The target is the regulatory protein RecX from Nitrospinota.

Target sequence: MPDDDALKQARNRALRFLTYRDRTEREMRTYLLGKDFDAPTVDLVVDYLKRLGYLDDTRFALQWGRYRIETKRFGRFRLQQDLRLKGLADSIVGETLRQLYGEVDEKELAREAAESKLVKWKNLDKQKQRQRLAGFLQRKGFTSEIVFDTVERLIPY

Starting nanobody, numbered sequentially along the chain: EVQLQASGGGFVQPGGSLRLSCAASGSLSSLFSVGWFRQAPGKEREFVSAIDLSGGSTSYYADSVKGRFTISRDNSKNTVYLQMNSLRAEDTATYYCAPYLLGLEISNIDYWGQGTQVTVSS

Backbone model:
Amino acid sequence: MPDDDALKQARNRALRFLTYRDRTEREMRTYLLGKDFDAPTVDLVVDYLKRLGYLDDTRFALQWGRYRIETKRFGRFRLQQDLRLKGLADSIVGETLRQLYGEVDEKELAREAAESKLVKWKNLDKQKQRQRLAGFLQRKGFTSEIVFDTVERLIPY
Amino acid sequence: EVQLQASGGGFVQPGGSLRLSCAASGSLSSLFSVGWFRQAPGKEREFVSAIDLSGGSTSYYADSVKGRFTISRDNSKNTVYLQMNSLRAEDTATYYCAPYLLGLEISNIDYWGQGTQVTVSS
Repeated sequence: MPDDDALKQARNRALRFLTYRDRTEREMRTYLLGKDFDAPTVDLVVDYLKRLGYLDDTRFALQWGRYRIETKRFGRFRLQQDLRLKGLADSIVGETLRQLYGEVDEKELAREAAESKLVKWKNLDKQKQRQRLAGFLQRKGFTSEIVFDTVERLIPY
Repeated sequence: EVQLQASGGGFVQPGGSLRLSCAASGSLSSLFSVGWFRQAPGKEREFVSAIDLSGGSTSYYADSVKGRFTISRDNSKNTVYLQMNSLRAEDTATYYCAPYLLGLEISNIDYWGQGTQVTVSS
């Protein structure tokens, strides 16, 4: 059974950590273990925060994912990678991708990213522009179908 | 990190009103809640009011200010307000705003900014 003083201290540390921004469950666990609280104490604090709604990985994934799409124009494969790096479970990552790319048109997102970037290559020949654009869209995490269709649409032979 | 800065204090007669502002350096939407606190000379800092910025925008008040003070937010100005009506001499204090969560003890809040002085006297 965790010490009542240790539990109170861990709870206060966790609440302070959350005042700055939303966190994933894994981030919170890593933080508290890094402050040398034992695993039973960390488990109780995480459960407490989840009951209050202060930890919610689905909420985090949706908010973070929308932010990344809006600011970075990521395709689904790059967003999948970013969400996994945040420590989110595969089921949450999958559900988040289905919801977000059901809300936004991934093909139009690729076109917007491409048009923004293409201005910077206007002095290259057509074949070089196509090669640079394909690589850029692949790194943004768009599907091969979307990469191909976008390049053909914007830089046809 | 979001930084919060309180302003809008001043001198007022008993029964008067003031509106305090808590301006954020970053997006208010990144925070769960903002709290107002005050410290009178020779006394400890105490909770005044808080607003939950997520979901339904629930407001909380200390008993001593309930019915007289109203907390609100304006996301377009990235600011939380504390409207203080029917002011009394015992409301005289330096007022602070800080990122907050329900259940956080005041002693564990480590960012306090400058505060703004409210003085209620005849």

All structures and outcomes here are computed rather than measured, with each change judged by how a predicted interface scores.

## Mutant 1

Problem: What happens when the binder's CDR3 has serine in place of Pro99 and isoleucine in place of Leu102?

Solution: Predicted affinity falls, and the starting design remains the baseline. Pro99 rested against RecX Thr19, while Leu102 grazed RecX Leu15 and Tyr54. The mutant cannot be placed reliably. Losing proline may loosen the loop, but either swap could be responsible.

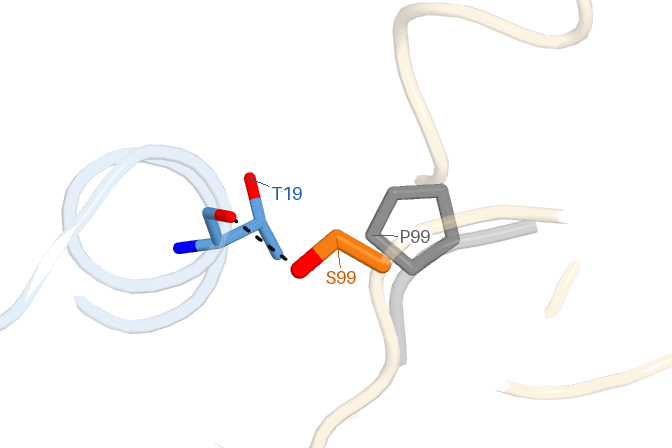
Serine in place of Pro99 near RecX Thr19, with the old side chain gray, the new one orange and target residues blue. Here and below, any dashes link polar atoms that lie close in one sampled model; the text counts only contacts that most of the models share.

## Mutant 2

Problem: How does arginine in place of Asp52, in CDR2, fare?

Solution: It scores level with the baseline and is not kept. Asp52 had no lasting contact. Arginine reaches RecX Tyr54 and hydrogen-bonds to the backbone of RecX Gly53, while the binder's Phe32 gains contact with RecX Thr19. Repulsion from the target's nearby Arg59 may cancel these gains.

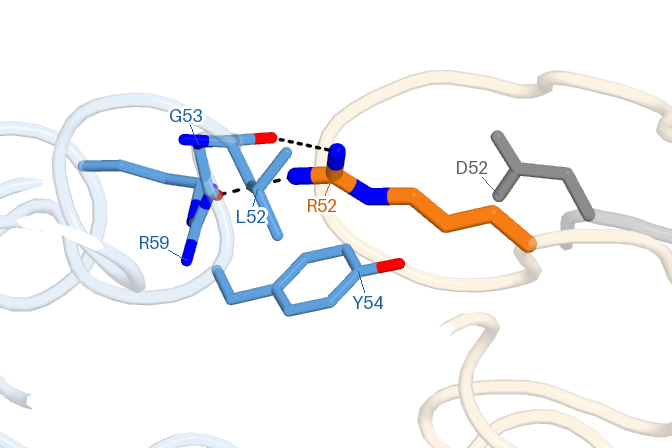
Arginine in place of Asp52, with RecX Gly53, Tyr54 and Arg59.

## Mutant 3

Problem: What follows from glutamine in place of Pro99 and asparagine in place of Glu105?

Solution: The mutant ranks far lower. Its pose is uncertain, but neutral asparagine cannot reproduce Glu105's salt bridge to RecX Lys8, and the proline ring that met RecX Thr19 is gone. Their shares of the loss cannot be separated.

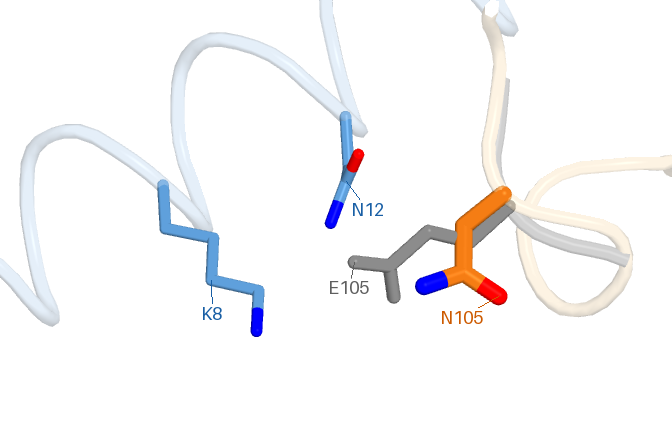
Asparagine in place of Glu105, overlaid on the baseline pose with RecX Lys8 and Asn12.

## Mutant 4

Problem: Does methionine in place of Leu104, in CDR3, matter?

Solution: It is predicted to weaken binding. Leu104 lay against the target's helix at Leu15 and Arg16, and with methionine no dependable pose emerges. Both side chains are hydrophobic, so leucine's compact, branched shape probably counts.

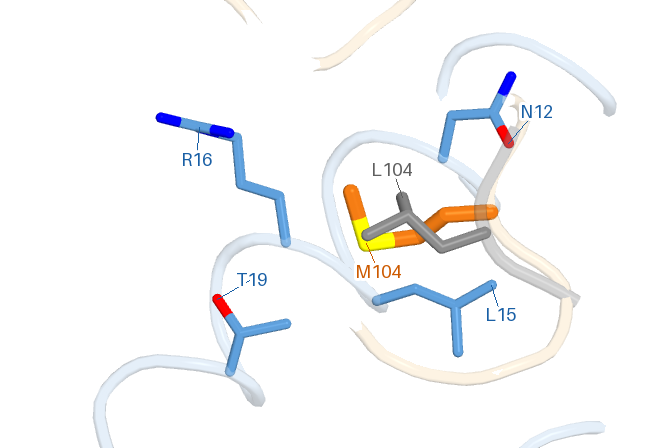
Methionine in place of Leu104, with RecX Asn12, Leu15, Arg16 and Thr19.

## Mutant 5

Problem: What is the effect of leucine in place of Phe32, tyrosine in place of Gly56, glycine in place of Ser57 and alanine in place of Asn108?

Solution: Predicted affinity rises, and all four swaps enter the baseline. In CDR1, Leu32 keeps phenylalanine's contacts with RecX Leu18 and Asp22 but gives up Tyr54 and Arg59. Binder positions 56 and 57 make no regular contact before or after.

In CDR3, Ala108 still touches RecX Asn12 and adds a hydrogen bond from its backbone to RecX Arg16. The binder's Glu105 gains a hydrogen bond to that same Asn12, while its Leu101 leaves RecX Thr19. A smaller residue at 108 may let the loop settle closer, though no swap can be credited alone.

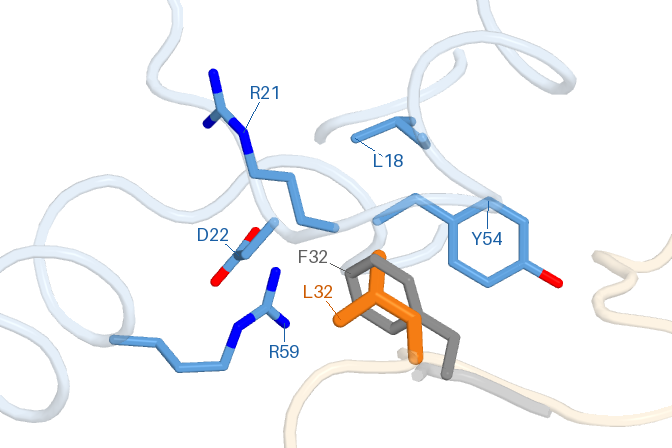
Leucine in place of Phe32, with RecX Leu18, Asp22, Tyr54 and Arg59.

## Mutant 6

Problem: How does CDR2 do with glycine in place of Leu53 and threonine in place of Ser54?

Solution: The mutant scores above the baseline and replaces it. Leu53 had no stable partner, whereas the new glycine's backbone hydrogen-bonds to RecX Gln63. Thr54 leans on RecX Arg59, which serine only brushed.

The whole binder shifts. Its Leu32 moves from RecX Leu18 and Asp22 to Tyr20, its Val2 takes over from Glu1 against that tyrosine, and its Leu31 meets RecX Arg21. Glycine's flexibility may permit this seating, but the swaps are tested only together.

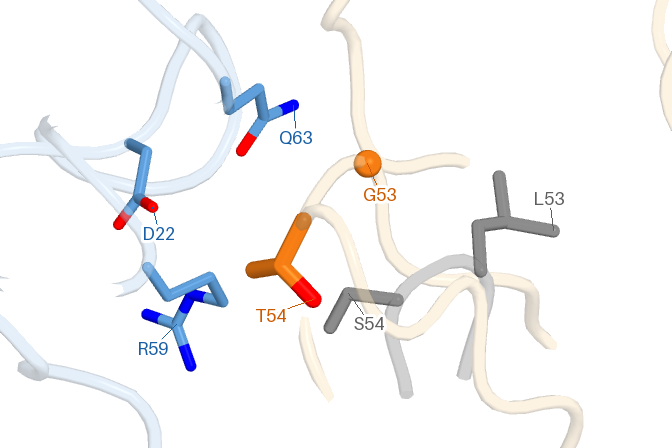
Glycine in place of Leu53 and threonine in place of Ser54, with RecX Asp22, Arg59 and Gln63.

## Mutant 7

Problem: What comes of methionine in place of Gly55, serine in place of Tyr56, arginine in place of Pro99 and valine in place of Ala108?

Solution: Predicted affinity falls sharply, and the binder's position becomes unclear. All four old residues touched the target: Gly55 bonded to RecX Gln63, Tyr56 lay against Arg59, Pro99 against Tyr20, and Ala108 met Asn12 and Arg16. Crowding at the small residues is plausible, but the cause is not isolated.

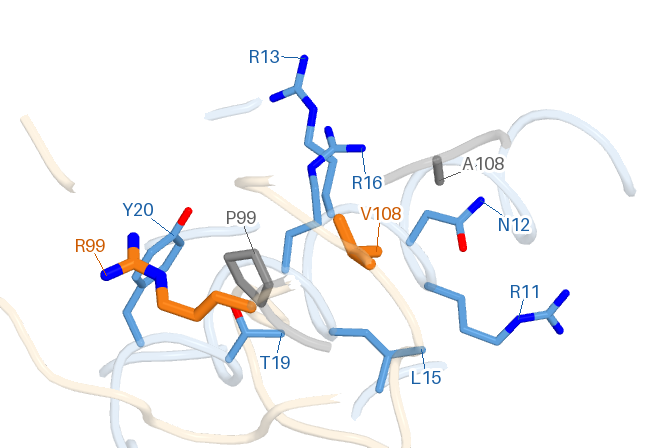
Valine in place of Ala108 and arginine in place of Pro99, overlaid on the baseline pose with RecX Asn12, Arg16 and Tyr20.

## Mutant 8

Problem: How do threonine in place of Leu31 and aspartate in place of Gly103 compare with the baseline?

Solution: The pair is far inferior by the score, with no trustworthy pose. Threonine offers less nonpolar surface than the leucine that met RecX Arg21. Aspartate brings bulk and charge where glycine skimmed the target's hydrophobic Leu15. Either could hurt.

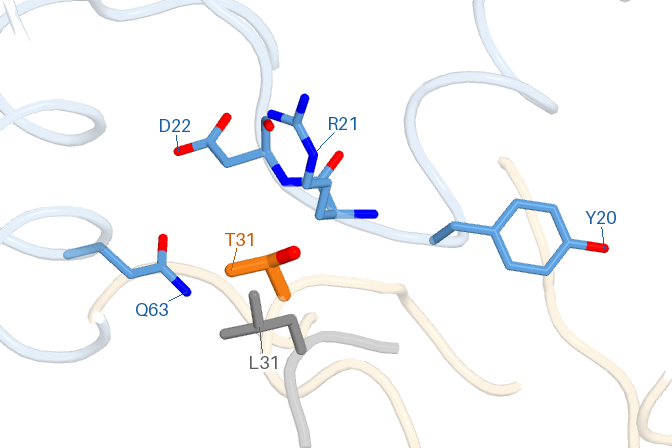
Threonine in place of Leu31, overlaid on the baseline pose with RecX Tyr20, Arg21 and Asp22.

## Mutant 9

Problem: What does proline in place of Gly53 do to the binder?

Solution: It ranks lower. The backbone hydrogen bonds from binder positions 53 and 55 to RecX Gln63 both vanish, although the binder's Leu101 gains contact with RecX Leu15. Proline restricts the backbone and lacks an amide hydrogen, so it probably disrupts the CDR2 shape that glycine allows.

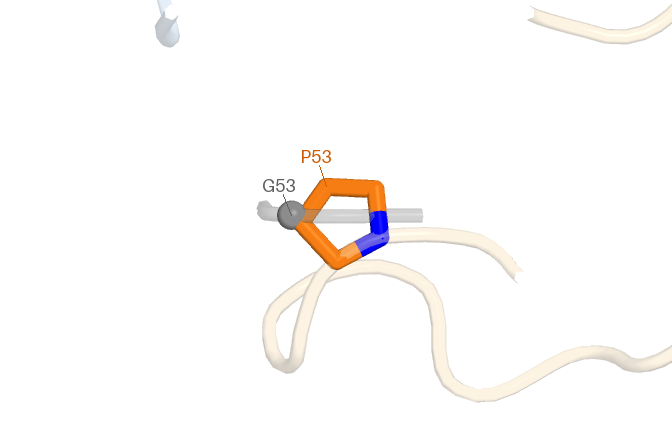
Proline in place of Gly53, with no target residue near enough to draw.

## Mutant 10

Problem: What results from phenylalanine in place of Leu32 and phenylalanine in place of Tyr100?

Solution: The mutant scores below the baseline. Phe32 keeps leucine's contact with RecX Tyr20 and adds Thr19, which binder position 100 only grazes with either side chain. However, the binder's Leu31 loses RecX Arg21 and its Gly53 loses RecX Gln63. The larger residue at 32 may displace its neighbors, though the missing hydroxyl at 100 could also matter.

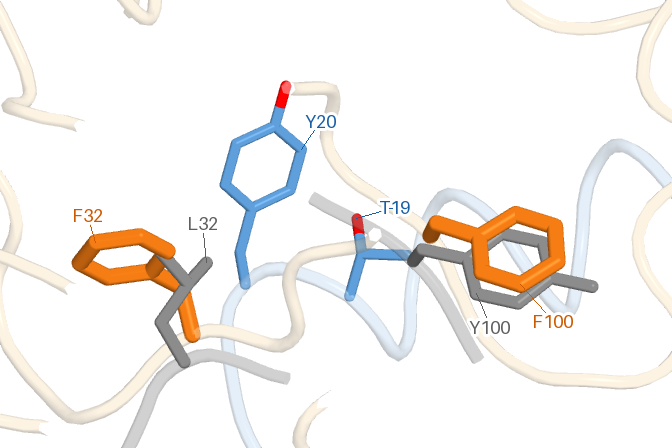
Phenylalanine in place of both Leu32 and Tyr100, with RecX Thr19 and Tyr20.

## Mutant 11

Problem: How does tyrosine in place of Leu104 score?

Solution: Predicted affinity falls. Tyrosine touches RecX Asn12, Leu15 and Arg16, just as leucine does, but the binder's Ala108 loses its hold on Asn12 and Arg16. The ring may push that part of CDR3 away. Together with methionine's result, this suggests a site fitted to leucine's shape.

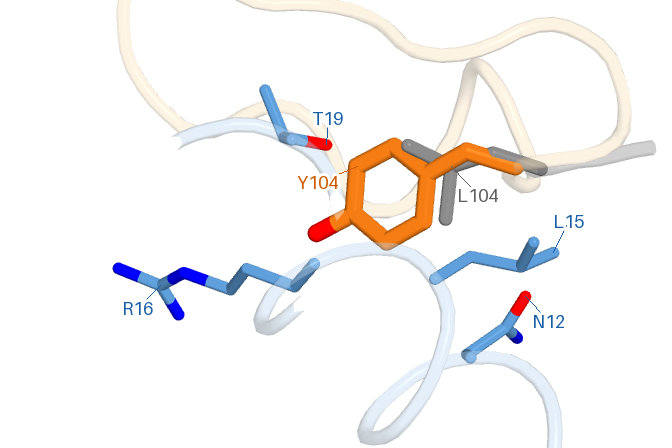
Tyrosine in place of Leu104, with RecX Asn12, Leu15, Arg16 and Thr19.

## Mutant 12

Problem: What is the outcome with valine in place of Gly103?

Solution: This single swap is predicted to weaken binding greatly, and the pose is unresolved. Glycine only skimmed RecX Leu15, so its value likely lies in taking little room or in letting CDR3 bend in a way that valine resists.

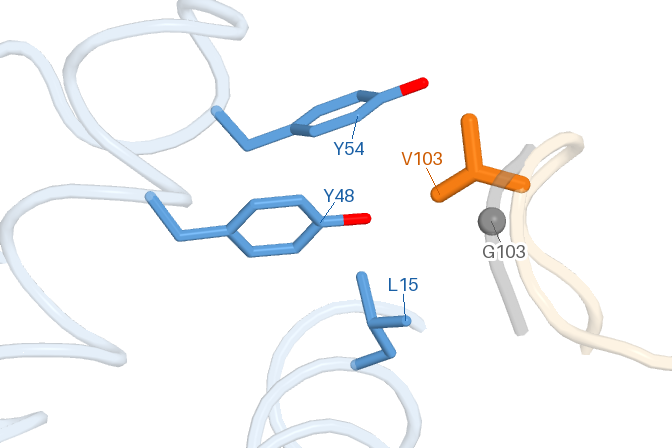
Valine in place of Gly103, with RecX Leu15, Tyr48 and Tyr54.

## Mutant 13

Problem: Does valine in place of Leu28, in CDR1, change the ranking?

Solution: The ranking hardly moves, and the baseline stays. The shorter valine loses leucine's contacts with RecX Arg21 and Tyr67. The binder's Leu31, Gly53 and Tyr56 also lose contacts, while its Ser30 gains a hydrogen bond to the backbone of RecX Tyr20. These changes do not readily explain an even score.

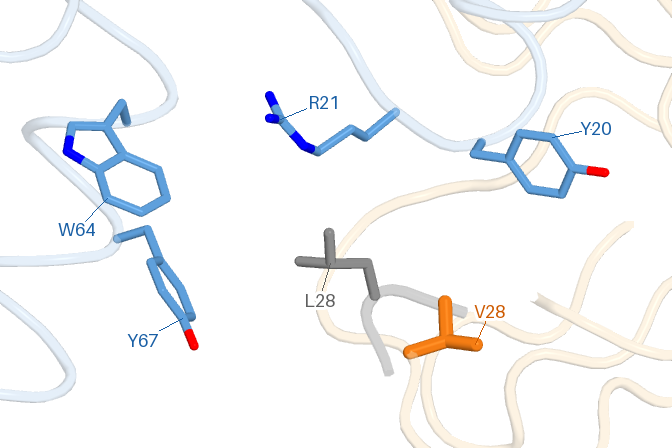
Valine in place of Leu28, with RecX Tyr20, Arg21, Trp64 and Tyr67.

## Mutant 14

Problem: What happens with lysine in place of Ser30, isoleucine in place of Leu102, aspartate in place of Glu105 and proline in place of Ala108?

Solution: The mutant scores far below the baseline and yields no credible pose. Ser30 merely brushed RecX Tyr67, but Leu102's backbone bonded to RecX Tyr54, Glu105 engaged RecX Lys8 and Asn12, and Ala108's backbone bonded to RecX Arg16. Aspartate may be too short, and proline or isoleucine may distort CDR3. No single swap can be blamed.

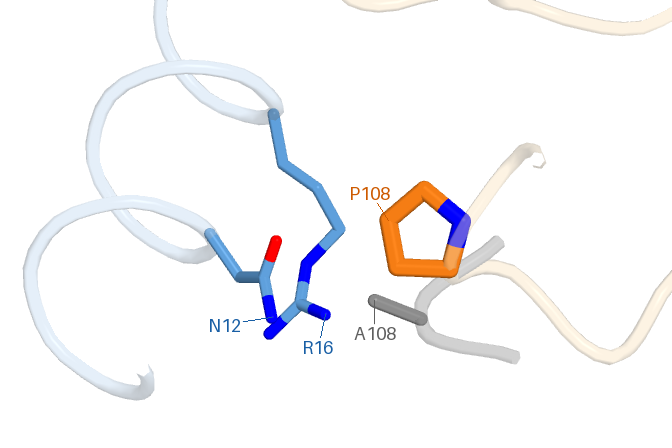
Proline in place of Ala108, overlaid on the baseline pose with RecX Asn12 and Arg16.

## Mutant 15

Problem: How do leucine in place of Thr54 and glutamine in place of Glu105 perform?

Solution: Predicted affinity drops steeply, leaving the pose in doubt. Glutamine keeps glutamate's length but lacks the charge for the salt bridge to RecX Lys8. Leucine adds bulk where threonine met RecX Arg59, so the charge may not be the only cause.

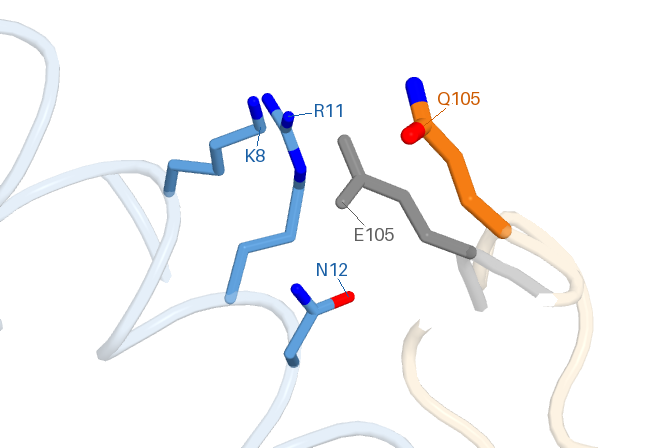
Glutamine in place of Glu105, overlaid on the baseline pose with RecX Lys8, Arg11 and Asn12.

## Mutant 16

Problem: What does arginine in place of Asp52 do on the present baseline?

Solution: This time it is superior by the score and is carried forward. Aspartate only grazed RecX Tyr54. Arginine lies against that ring and forms a salt bridge with RecX Asp22, though it sits near the target's like-charged Arg59. The binder's Tyr56 gains hydrogen bonds to RecX Asp22 and Arg59, while its Gly53 loses the bond to RecX Gln63.

Mutant 2 had neither this salt bridge nor Tyr56. The intervening swaps and shifted pose probably let arginine find its partner.

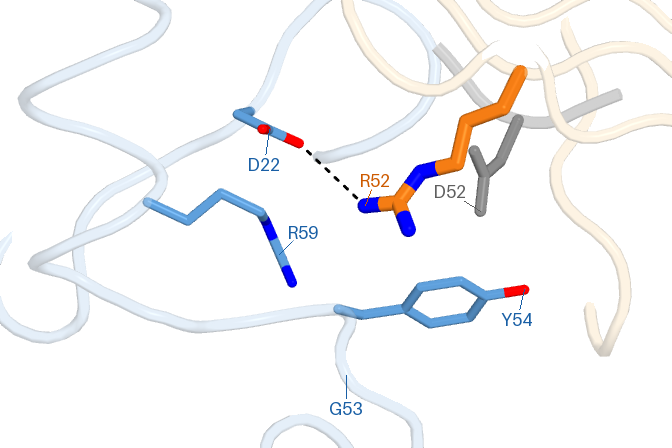
Arginine in place of Asp52, with RecX Asp22, Tyr54 and Arg59.

## Mutant 17

Problem: What follows from methionine in place of Leu28 and leucine in place of Gly103?

Solution: The mutant ranks far lower. Leu28 rested on RecX Trp64 and Tyr67, whereas methionine only brushes Tyr20 and Arg21. Leu103 reaches RecX Leu52, but the binder's Gly55 loses RecX Gln63 and its Tyr56 loses RecX Asp22. Valine's earlier result makes position 103 the likelier cause, although methionine may contribute.

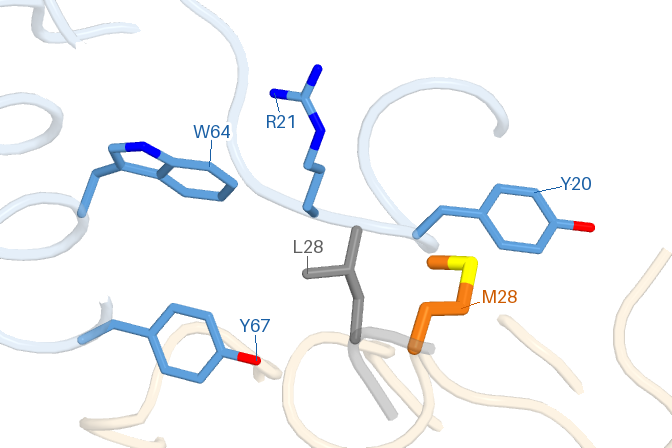
Methionine in place of Leu28, with RecX Tyr20, Arg21, Trp64 and Tyr67.

## What the predictions favor

The best design is mutant 16, which also carries the swaps of mutants 5 and 6. It ranks far above the start, and its predicted interface is moderately confident.

Final sequence: EVQLQASGGGFVQPGGSLRLSCAASGSLSSLLSVGWFRQAPGKEREFVSAIRGTGYGTSYYADSVKGRFTISRDNSKNTVYLQMNSLRAEDTATYYCAPYLLGLEISAIDYWGQGTQVTVSS

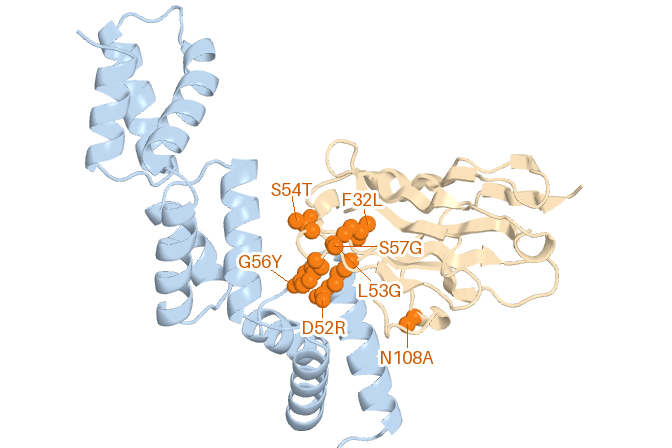
The final complex, with RecX pale blue, the binder pale orange and side chains that differ from the start as orange spheres.

Along the target's helix from Lys8 to Tyr20, the predictions favor a closely fitted CDR3 with glycine at 103 and leucine at 104. The binder's Glu105 and small Ala108 meet RecX Asn12, and its acidic Asp110 pairs with RecX Arg16. Its Leu101 and the backbone of Leu102 hold RecX Tyr54. Pro99 and Glu105 appear worth keeping, though neither is ever swapped alone.

Nonpolar side chains suit the target's aromatic residues. The binder's Val2, Leu32 and Pro99 meet RecX Tyr20, and its Leu28 and Leu31 meet RecX Trp64 and Tyr67, although valine at 28 is tolerated on an earlier baseline.

In CDR2, the predictions favor glycine at 53, arginine at 52 provided it can reach RecX Asp22, and Tyr56 hydrogen-bonding to RecX Asp22, Arg59 and Gln63. They disfavor proline at binder position 53, methionine or tyrosine at 104 and, most strongly, added bulk at 103.